# Shaping a minibinder for a DUF371 protein

The target is a DUF371 domain-containing protein from the archaeon Caldisphaera. Its binding site combines an exposed strand near the N-terminus with a largely hydrophobic sheet surface bordered by loops. All structures here are models, so every effect on binding is a prediction, not a measurement.

Target sequence: MQEKEFISRWFTFKAYGHKNVRATHKTTIEITKDDYLTTRGDCIIGIKSEVSLNDFPKWLKEDIKKGNMILVVFCSKKNCDSLIGYGDSNLILNNETKIIFRKSNYIEPATALIKSNKAAADLDRNLIEELKNGGELIVMITTINFKIW

Starting binder, 93 residues: MEIELEFPPRVRELGSSPEADAFRALARELIEGGREPGIDIRRATFRIERLSRTEYLFTITFEEGGERYRIRIELTEEELELLAILGRTRRRR

A model of the two together, with the target as the first chain:
């Protein structure tokens, strides 16, 4: 019986909350390099991001385009939450400013994953409250290839 | 410390150490994520091991189609600590 082994890695980056974080959008989550947030940006949970989608390492973009399961963990000082989504070979993964996680299958250049089990409205409200108080947001991303071949 | 569970895991019985909390968080996400691809998680084994002062390894071993598969997730101490926070806060969902 042969045994196949895959090693998953984490990509971790920092962003920041803002007093106008609402996290009420029902279909997406966004993290942006922009340094501003109005209350109209109800999908945005982090601003001043260290990275955009263009800064994702090559190994991560390759894993995403393979259609791997993607686990994203969001943490502030006291609270974390997470989501599961999927990559797709049609993802463009090319945007200088934004990272977007989507419940739907809709693809645009800033889309990092689709079929997410959570949007902004589904995130833990204690985490969101920390972000509304301007707390740090740490984002950790890994991929898991359950297809293995 | 090594933690090893078989399906279905009784994650709430692991106590509250950082390693147990992180294990609980990862195991629950991977069990849920494995359902979509149709992986038979009843034969999956999950393990978290401390490799050094600053490094941990989370391992999933399962069988499909007569073959054995192993997924390894390397964790720094910082990543483990964040996952431990996740494990403590996930009980709301």
């Amino acid at each position: 019986m042969q045994e196949k082994e895959f090693i998953s890695r984490w990509f971790t980056f920092k962003a920041y909350g803002h007093k106008n974080v609402r996290a009420t959008h029902k279909t997406t989550i966004e993290i942006t390099k922009d340094d501003y947030l109005t209350t109209r940006g109800d999908c945005i949970i982090g601003i001043k991001s260290e990275v955009s989608l263009n800064d994702f390492p090559k190994w991560l973009k390759e894993d995403i385009k393979k259609g791997n399961m993607i686990l994203v963990v969001f943490c502030s000082k006291k609270n974390c939450d997470s989501l599961i989504g999927y990559g797709d070979s049609n993802l463009i993964l090319n945007n200088e400013t934004k990272i977007i996680f989507r419940k739907s299958n809709y693809i645009e250049p800033a889309t990092a994953l689709i079929k997410s089990n959570k949007a902004a409205a589904d995130l833990d409200r204690n985490l969101i409250e920390e972000l509304k108080n301007g707390g740090e947001l740490i984002v950790m991303i890994t991929t898991i290839n359950f297809k293995i071949w | 410390m090594e933690i090893e569970l078989e399906f279905p895991p009784r994650v709430r019985e692991l106590g509250s150490s950082p390693e147990a909390d992180a294990f609980r968080a990862l195991a629950r996400e991977l069990i849920e994520g494995g359902r979509e691809p149709g992986i038979d998680i009843r034969r999956a084994t999950f393990r978290i091991e401390r490799l050094s002062r600053t490094e941990y390894l989370f391992t999933i071993t399962f069988e499909e189609g007569g073959e054995r598969y192993r997924i390894r997730i390397e964790l720094t101490e910082e990543e483990l600590e964040l996952l431990a926070i996740l494990g403590r806060t996930r009980r709301r969902r």

The binder's fourth strand, including residues 68 to 75, pairs backbone to backbone with the target's K4, F6 and S8. Its second helix lies over the target's L71, I84, I144 and F146, while its third covers the target's W10, V73, C80 and M140. Each mutant is built on the best design so far and compared with it.

## The paired strand and its neighbors

What does L30H+R70N+E79N do? It is predicted to impair binding and is dropped. On the fourth strand, N70 keeps the backbone pairing but trades a salt bridge to the target's E3 for neutral hydrogen bonds. In the second helix, H30 puts a polar ring against the target's hydrophobic I144, F146 and W149. Either could be costly, while N79 in the third helix preserves glutamate's packing.

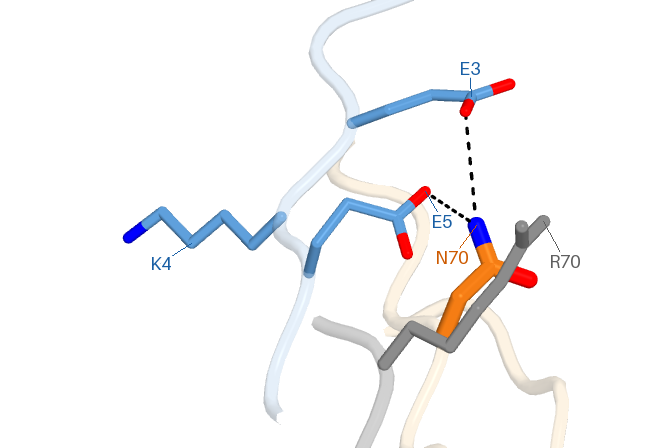
R70N beside target E3, K4 and E5, with the old side chain gray, the new one orange and target residues blue. Here and below, any dashes link polar atoms that lie close in one sampled model; only those that persist from model to model count as bonds in the text.

How about E29A+L30M+I39F, in the second helix and the following loop? Predicted affinity is about level, so the starting design stays. A29 gives up a hydrogen bond to the target's S82, and F39 loses isoleucine's contact with target F146. M30, still hydrophobic, remains against target I144. The contacts do not explain why the losses matter so little.

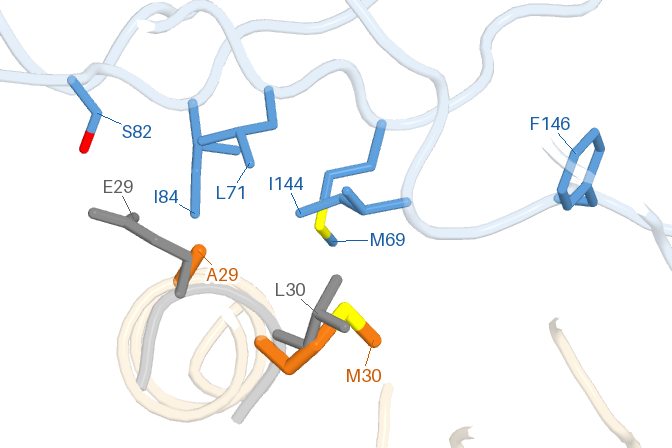
E29A and L30M with target L71, S82, I84 and I144.

What comes of P37E+R72A+E74D? This mutant is predicted to bind better and becomes the best design so far. A72 gives up a salt bridge to the target's E5 but keeps its backbone hydrogen bonds, and binder R70 takes over the bridge. E37 in the second helix still touches target F146, and D74 keeps a backbone hydrogen bond to target W10. One arginine may suffice here, though no single replacement can be credited.

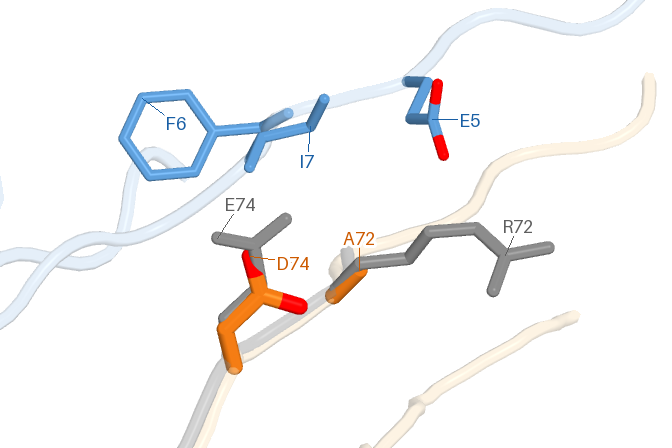
R72A and E74D alongside target E5, F6 and I7.

Where does E29D+I41Q+R70M+R90E lead? Predicted affinity falls. M70 leaves the target's N-terminal strand for its K147 and W149, the shorter D29 loses the bond to target S82, and loop residue Q41 lets go of target W149. In the third helix, E90 merely exchanges one like-charged neighbor, target K118, for another, target D81.

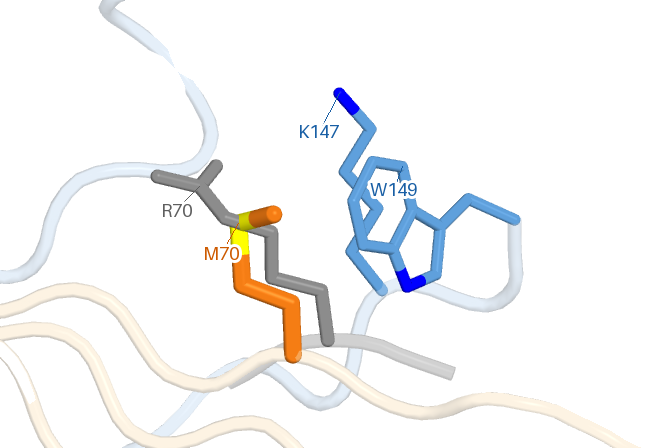
R70M near target K147 and W149, with the old binder laid onto the new pose.

How does E32K+R70E+I85T+L86Q fare? It is predicted to bind far worse. E70 abandons the usual pairing for target K147, plausibly repelled by the target's E3 and E5. In the third helix, Q86 bonds to target S82 but puts a polar amide against target V73, and T85 loses target N79. In the second, K32 only grazes its former partners, target I84 and N117.

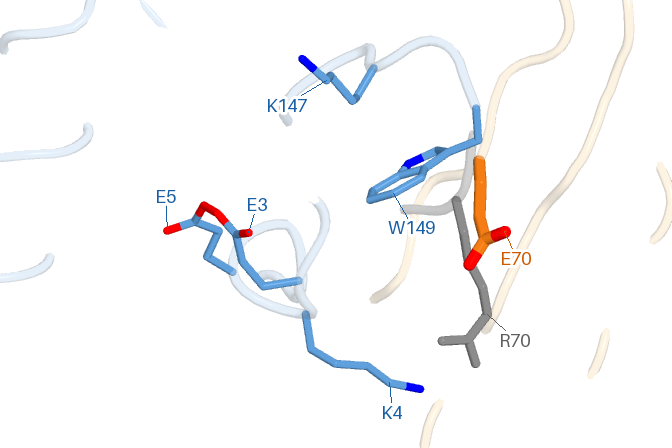
R70E with target E3, K4, E5, K147 and W149.

## The helices and the sheet surface

What happens with G34L+I39L+T89Y? Predicted affinity falls sharply. L34 reaches the target's M69 and F146, while other second-helix residues, L26, E29 and E32, lose their packing on target W10, L71 and I84. Bulk in place of glycine may shift the helix. L39 keeps target F146 but loses W149, and Y89 in the third helix makes little contact despite its size.

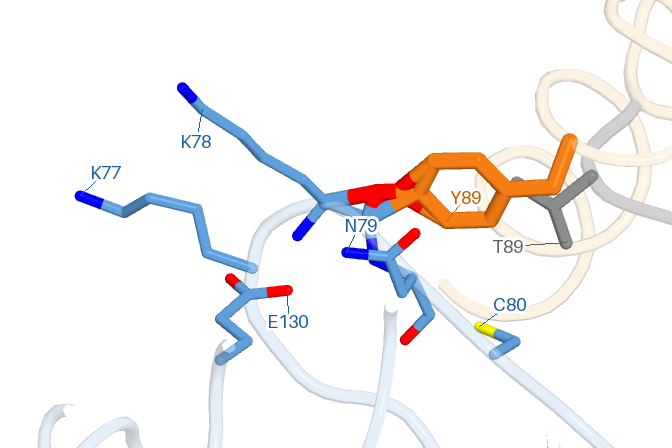
T89Y beside target K77, K78, N79 and C80.

Does G33F+F62I+Y69V change the picture? It is predicted to diminish binding. F33 in the second helix rests on the target's M69, I84, Y86 and F146, but binder E37 and I39 lose F146, so the ring may simply displace its neighbors. V69 exchanges target K4 and I148 for F6, while I62 in the third strand retains target W149.

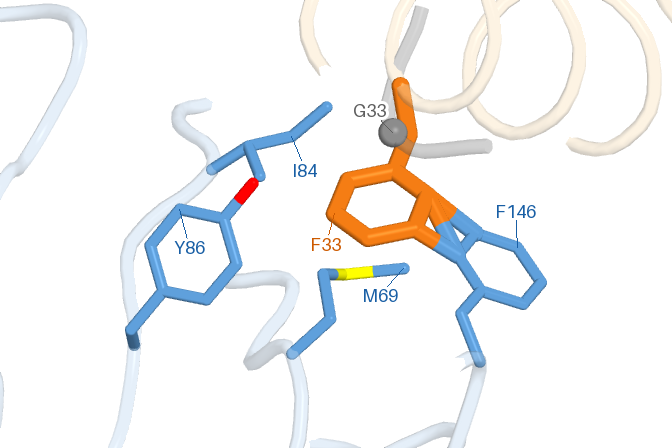
G33F among target M69, I84, Y86 and F146.

And G33W+R70E+A72V+L86I? The combination is predicted to destabilize the complex severely. The binder cannot be placed reliably, so there are no new contacts to interpret. A large ring at position 33 and a negative charge facing the target's E3 and E5 are plausible causes.

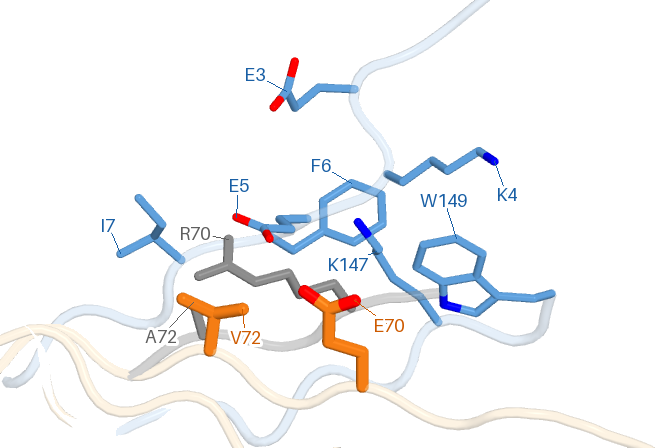
R70E and A72V with target E3 through I7, K147 and W149.

## Along the strand and around the rim

What is the effect of R68Y+A72T+L83M? It is predicted to impair binding. Y68 still lies against the target's M1 and E3 but loses a backbone bond to its Q2, while T72 pairs as alanine does. M83 in the third helix adds target V73 and M140, apparently too little to offset losses that include packing on target W10 and W149 elsewhere.

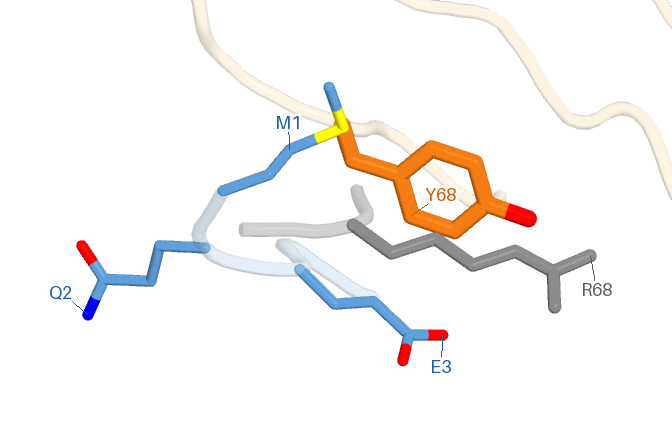
R68Y next to target M1, Q2 and E3.

How does the complex respond to E29N+L30F+E36I+A72E? Predicted affinity falls. E72 touches the target's I7 but loses the backbone bond to its F6, perhaps because an acid sits poorly near target E5. In the second helix, N29 preserves glutamate's contacts and both F30 and I36 reach target M69, yet binder I39 comes away from target F146 and W149.

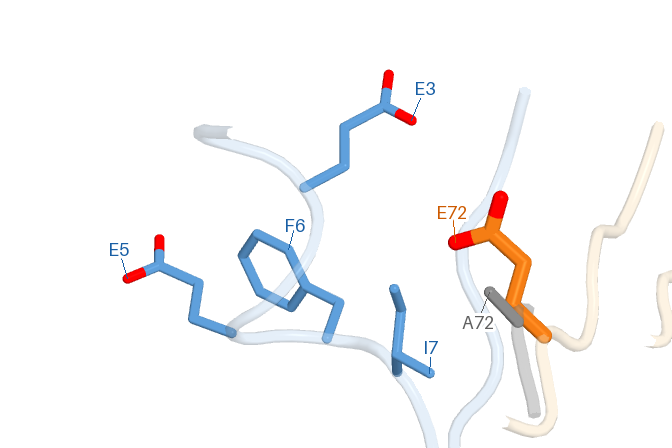
A72E beside target E3, E5, F6 and I7.

What about E36R+I41L+L75M+T89S? It is predicted to boost binding and becomes the best design so far. R36 settles against target I84, which glutamate only skims, and L41 moves from target W149 to F146. The small S89 forms a hydrogen bond to the backbone of target C80, while M75 largely withdraws from target W10. Binder E37, R68 and E79 also gain polar links to target Y86, E3 and T12, respectively, so the benefit may be distributed.

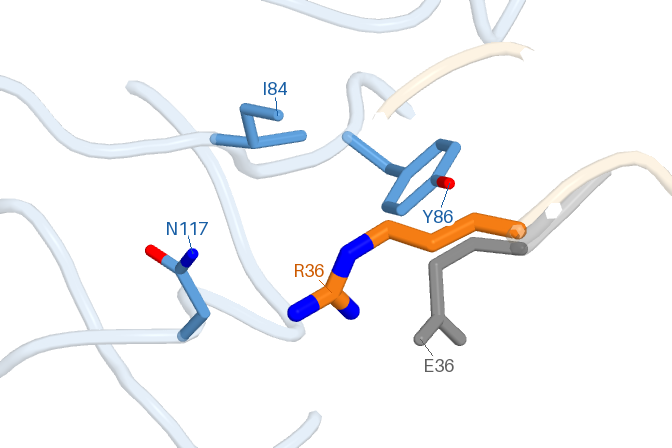
E36R with target I84, Y86 and N117.

Does E37D+R68S+D74E+E79D make a difference? Predicted binding is essentially unchanged, and the mutant is not kept. The swaps between acids preserve most contacts, although D79 loses the bond to target T12. S68 retains its backbone pairing without the salt bridge to target E3, and a new bridge from binder E67 to target K4 may compensate.

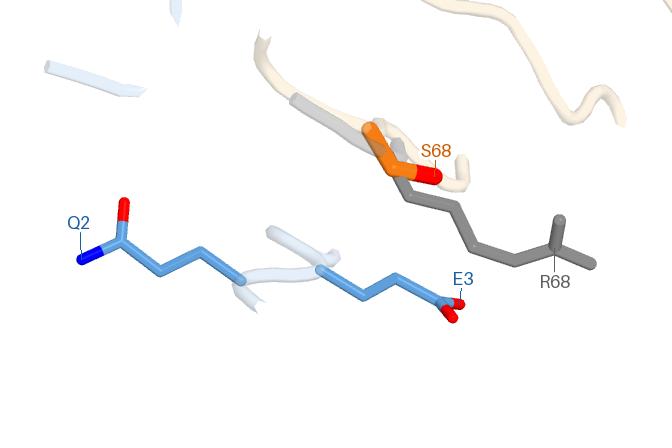
R68S near target Q2 and E3.

What follows from L30E+Y69R+R70D+R92W? The mutant is predicted to bind far worse, and its modeled placement is too uncertain to interpret. Judging from the earlier contacts, E30 would press a charge against target I144, and D70 would face the target's acidic E3 and E5. The replacements also remove the ring lying on target W149 and the tail arginine bonded to target N79.

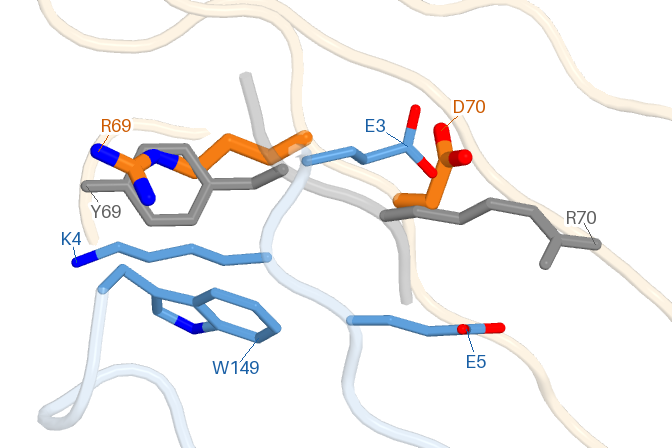
R70D and Y69R with target E3, K4, E5 and W149, the mutant laid onto the earlier design's pose.

How does E29L+R70G+M75Q+E79R turn out? It is predicted to diminish binding greatly. The binder adopts a different pose, in which G70, Q75 and R79 have no lasting target contacts and L29 only brushes target C80. Glycine both removes the salt bridge to target E5 and tends to weaken strands, which may help explain the move.

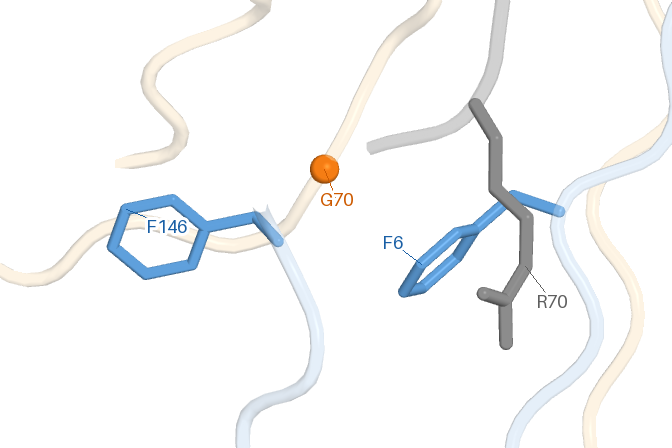
R70G with target F6 and F146, the old binder laid onto the new pose.

## The hydrophobic face and its borders

What does E29D+R36Q+S89P bring? It is predicted to destabilize the complex. Proline has no hydroxyl to bond with the backbone of target C80 and may distort the third helix. Q36 moves from target I84 to Y86, while binder E37 loses its own bond to Y86. This time D29 keeps the bond to target S82.

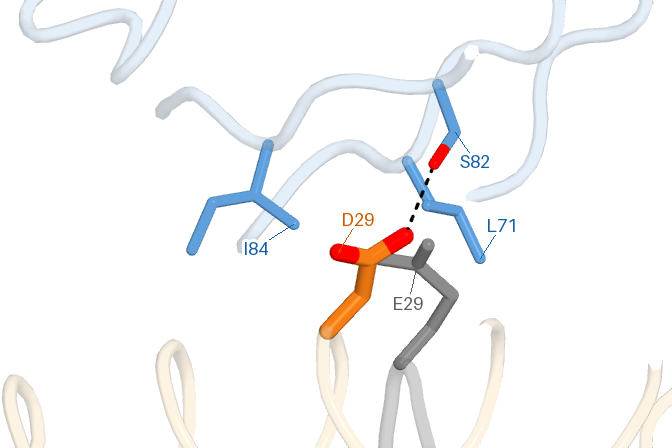
E29D beside target L71, S82 and I84.

Where does I3L+G33A+Y69F land? Predicted affinity holds roughly steady, and the replacements are not carried forward. F69 lies against the target's K4 and W149 just as tyrosine does, suggesting that the hydroxyl is dispensable. A33 fits against target M69 and F146, and position 3, in the first strand, stays outside the interface.

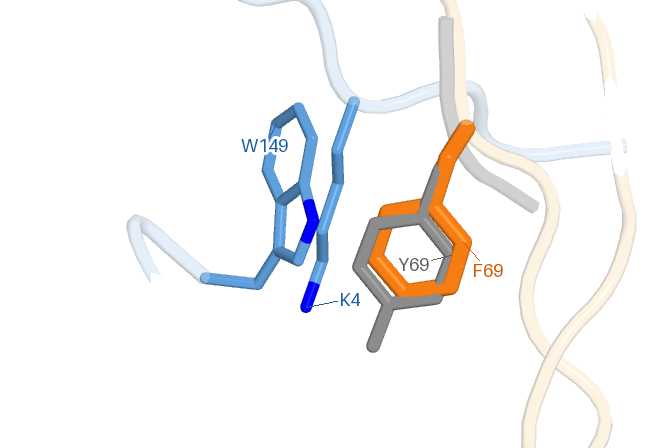
Y69F with target K4 and W149.

What happens to the third helix with E79M+I85T+L86F? The mutant is predicted to bind much worse. M79 keeps the target's W10 but loses its M140 and T12. T85 still meets the target's loop at N79 and C80, and F86 has the same partners as leucine. The ring may fit less comfortably, but the contacts alone do not explain so large a drop.

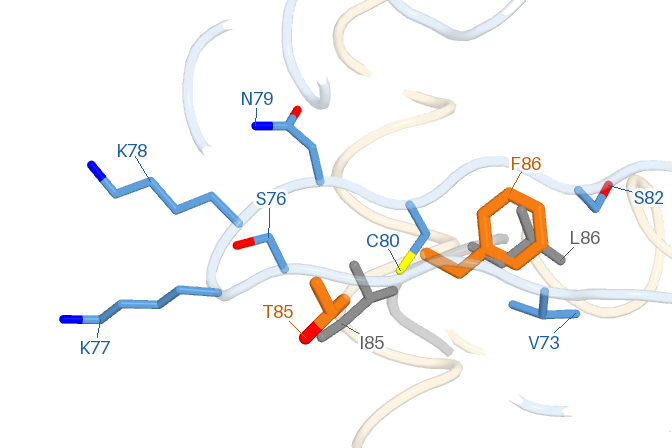
L86F and I85T with target V73, K78, N79, C80 and S82.

## What this target wants from a binder

The best design overall combines P37E+R72A+E74D with E36R+I41L+L75M+T89S. It is predicted to bind better than the starting design, and its interface is modeled with confidence.

Final sequence: MEIELEFPPRVRELGSSPEADAFRALARELIEGGRREGIDLRRATFRIERLSRTEYLFTITFEEGGERYRIAIDMTEEELELLAILGRSRRRR

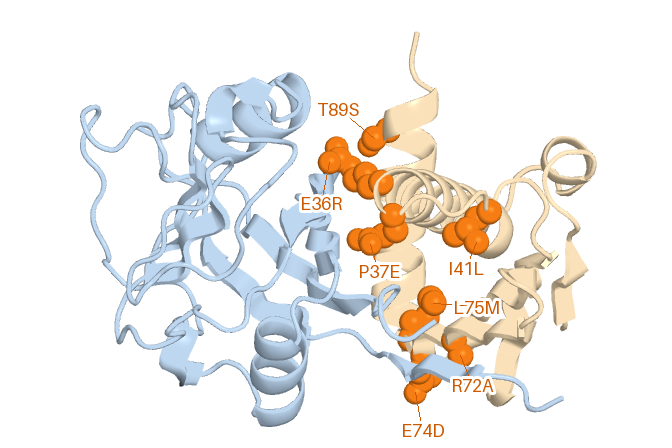
The final complex, with the target pale blue, the binder pale orange and side chains that differ from the start as orange spheres.

The predictions favor a strand that pairs with the target's K4, F6 and S8, with arginine at binder position 70 facing target E3 and E5. Every mutant that replaces this arginine is predicted to bind worse, though each carries other replacements too. Alanine suffices at 72, and an aromatic ring appears to suit 69.

Across the sheet, the models favor hydrophobic, nonaromatic side chains: leucine or methionine at binder position 30, I39 and L41 on target F146, I71 and I73 on target I144, and L82, L83, I85 and L86 along the third helix. Polar groups finish the rim, with acids at 37 and 79 and serine at 89 near target Y86, T12 and C80, respectively.

The predictions argue against acids at binder positions 70 and 72, bulky residues at 33 and 34, polar groups at 30, and replacing L86. Because the replacements always come in groups, each of these preferences remains an inference.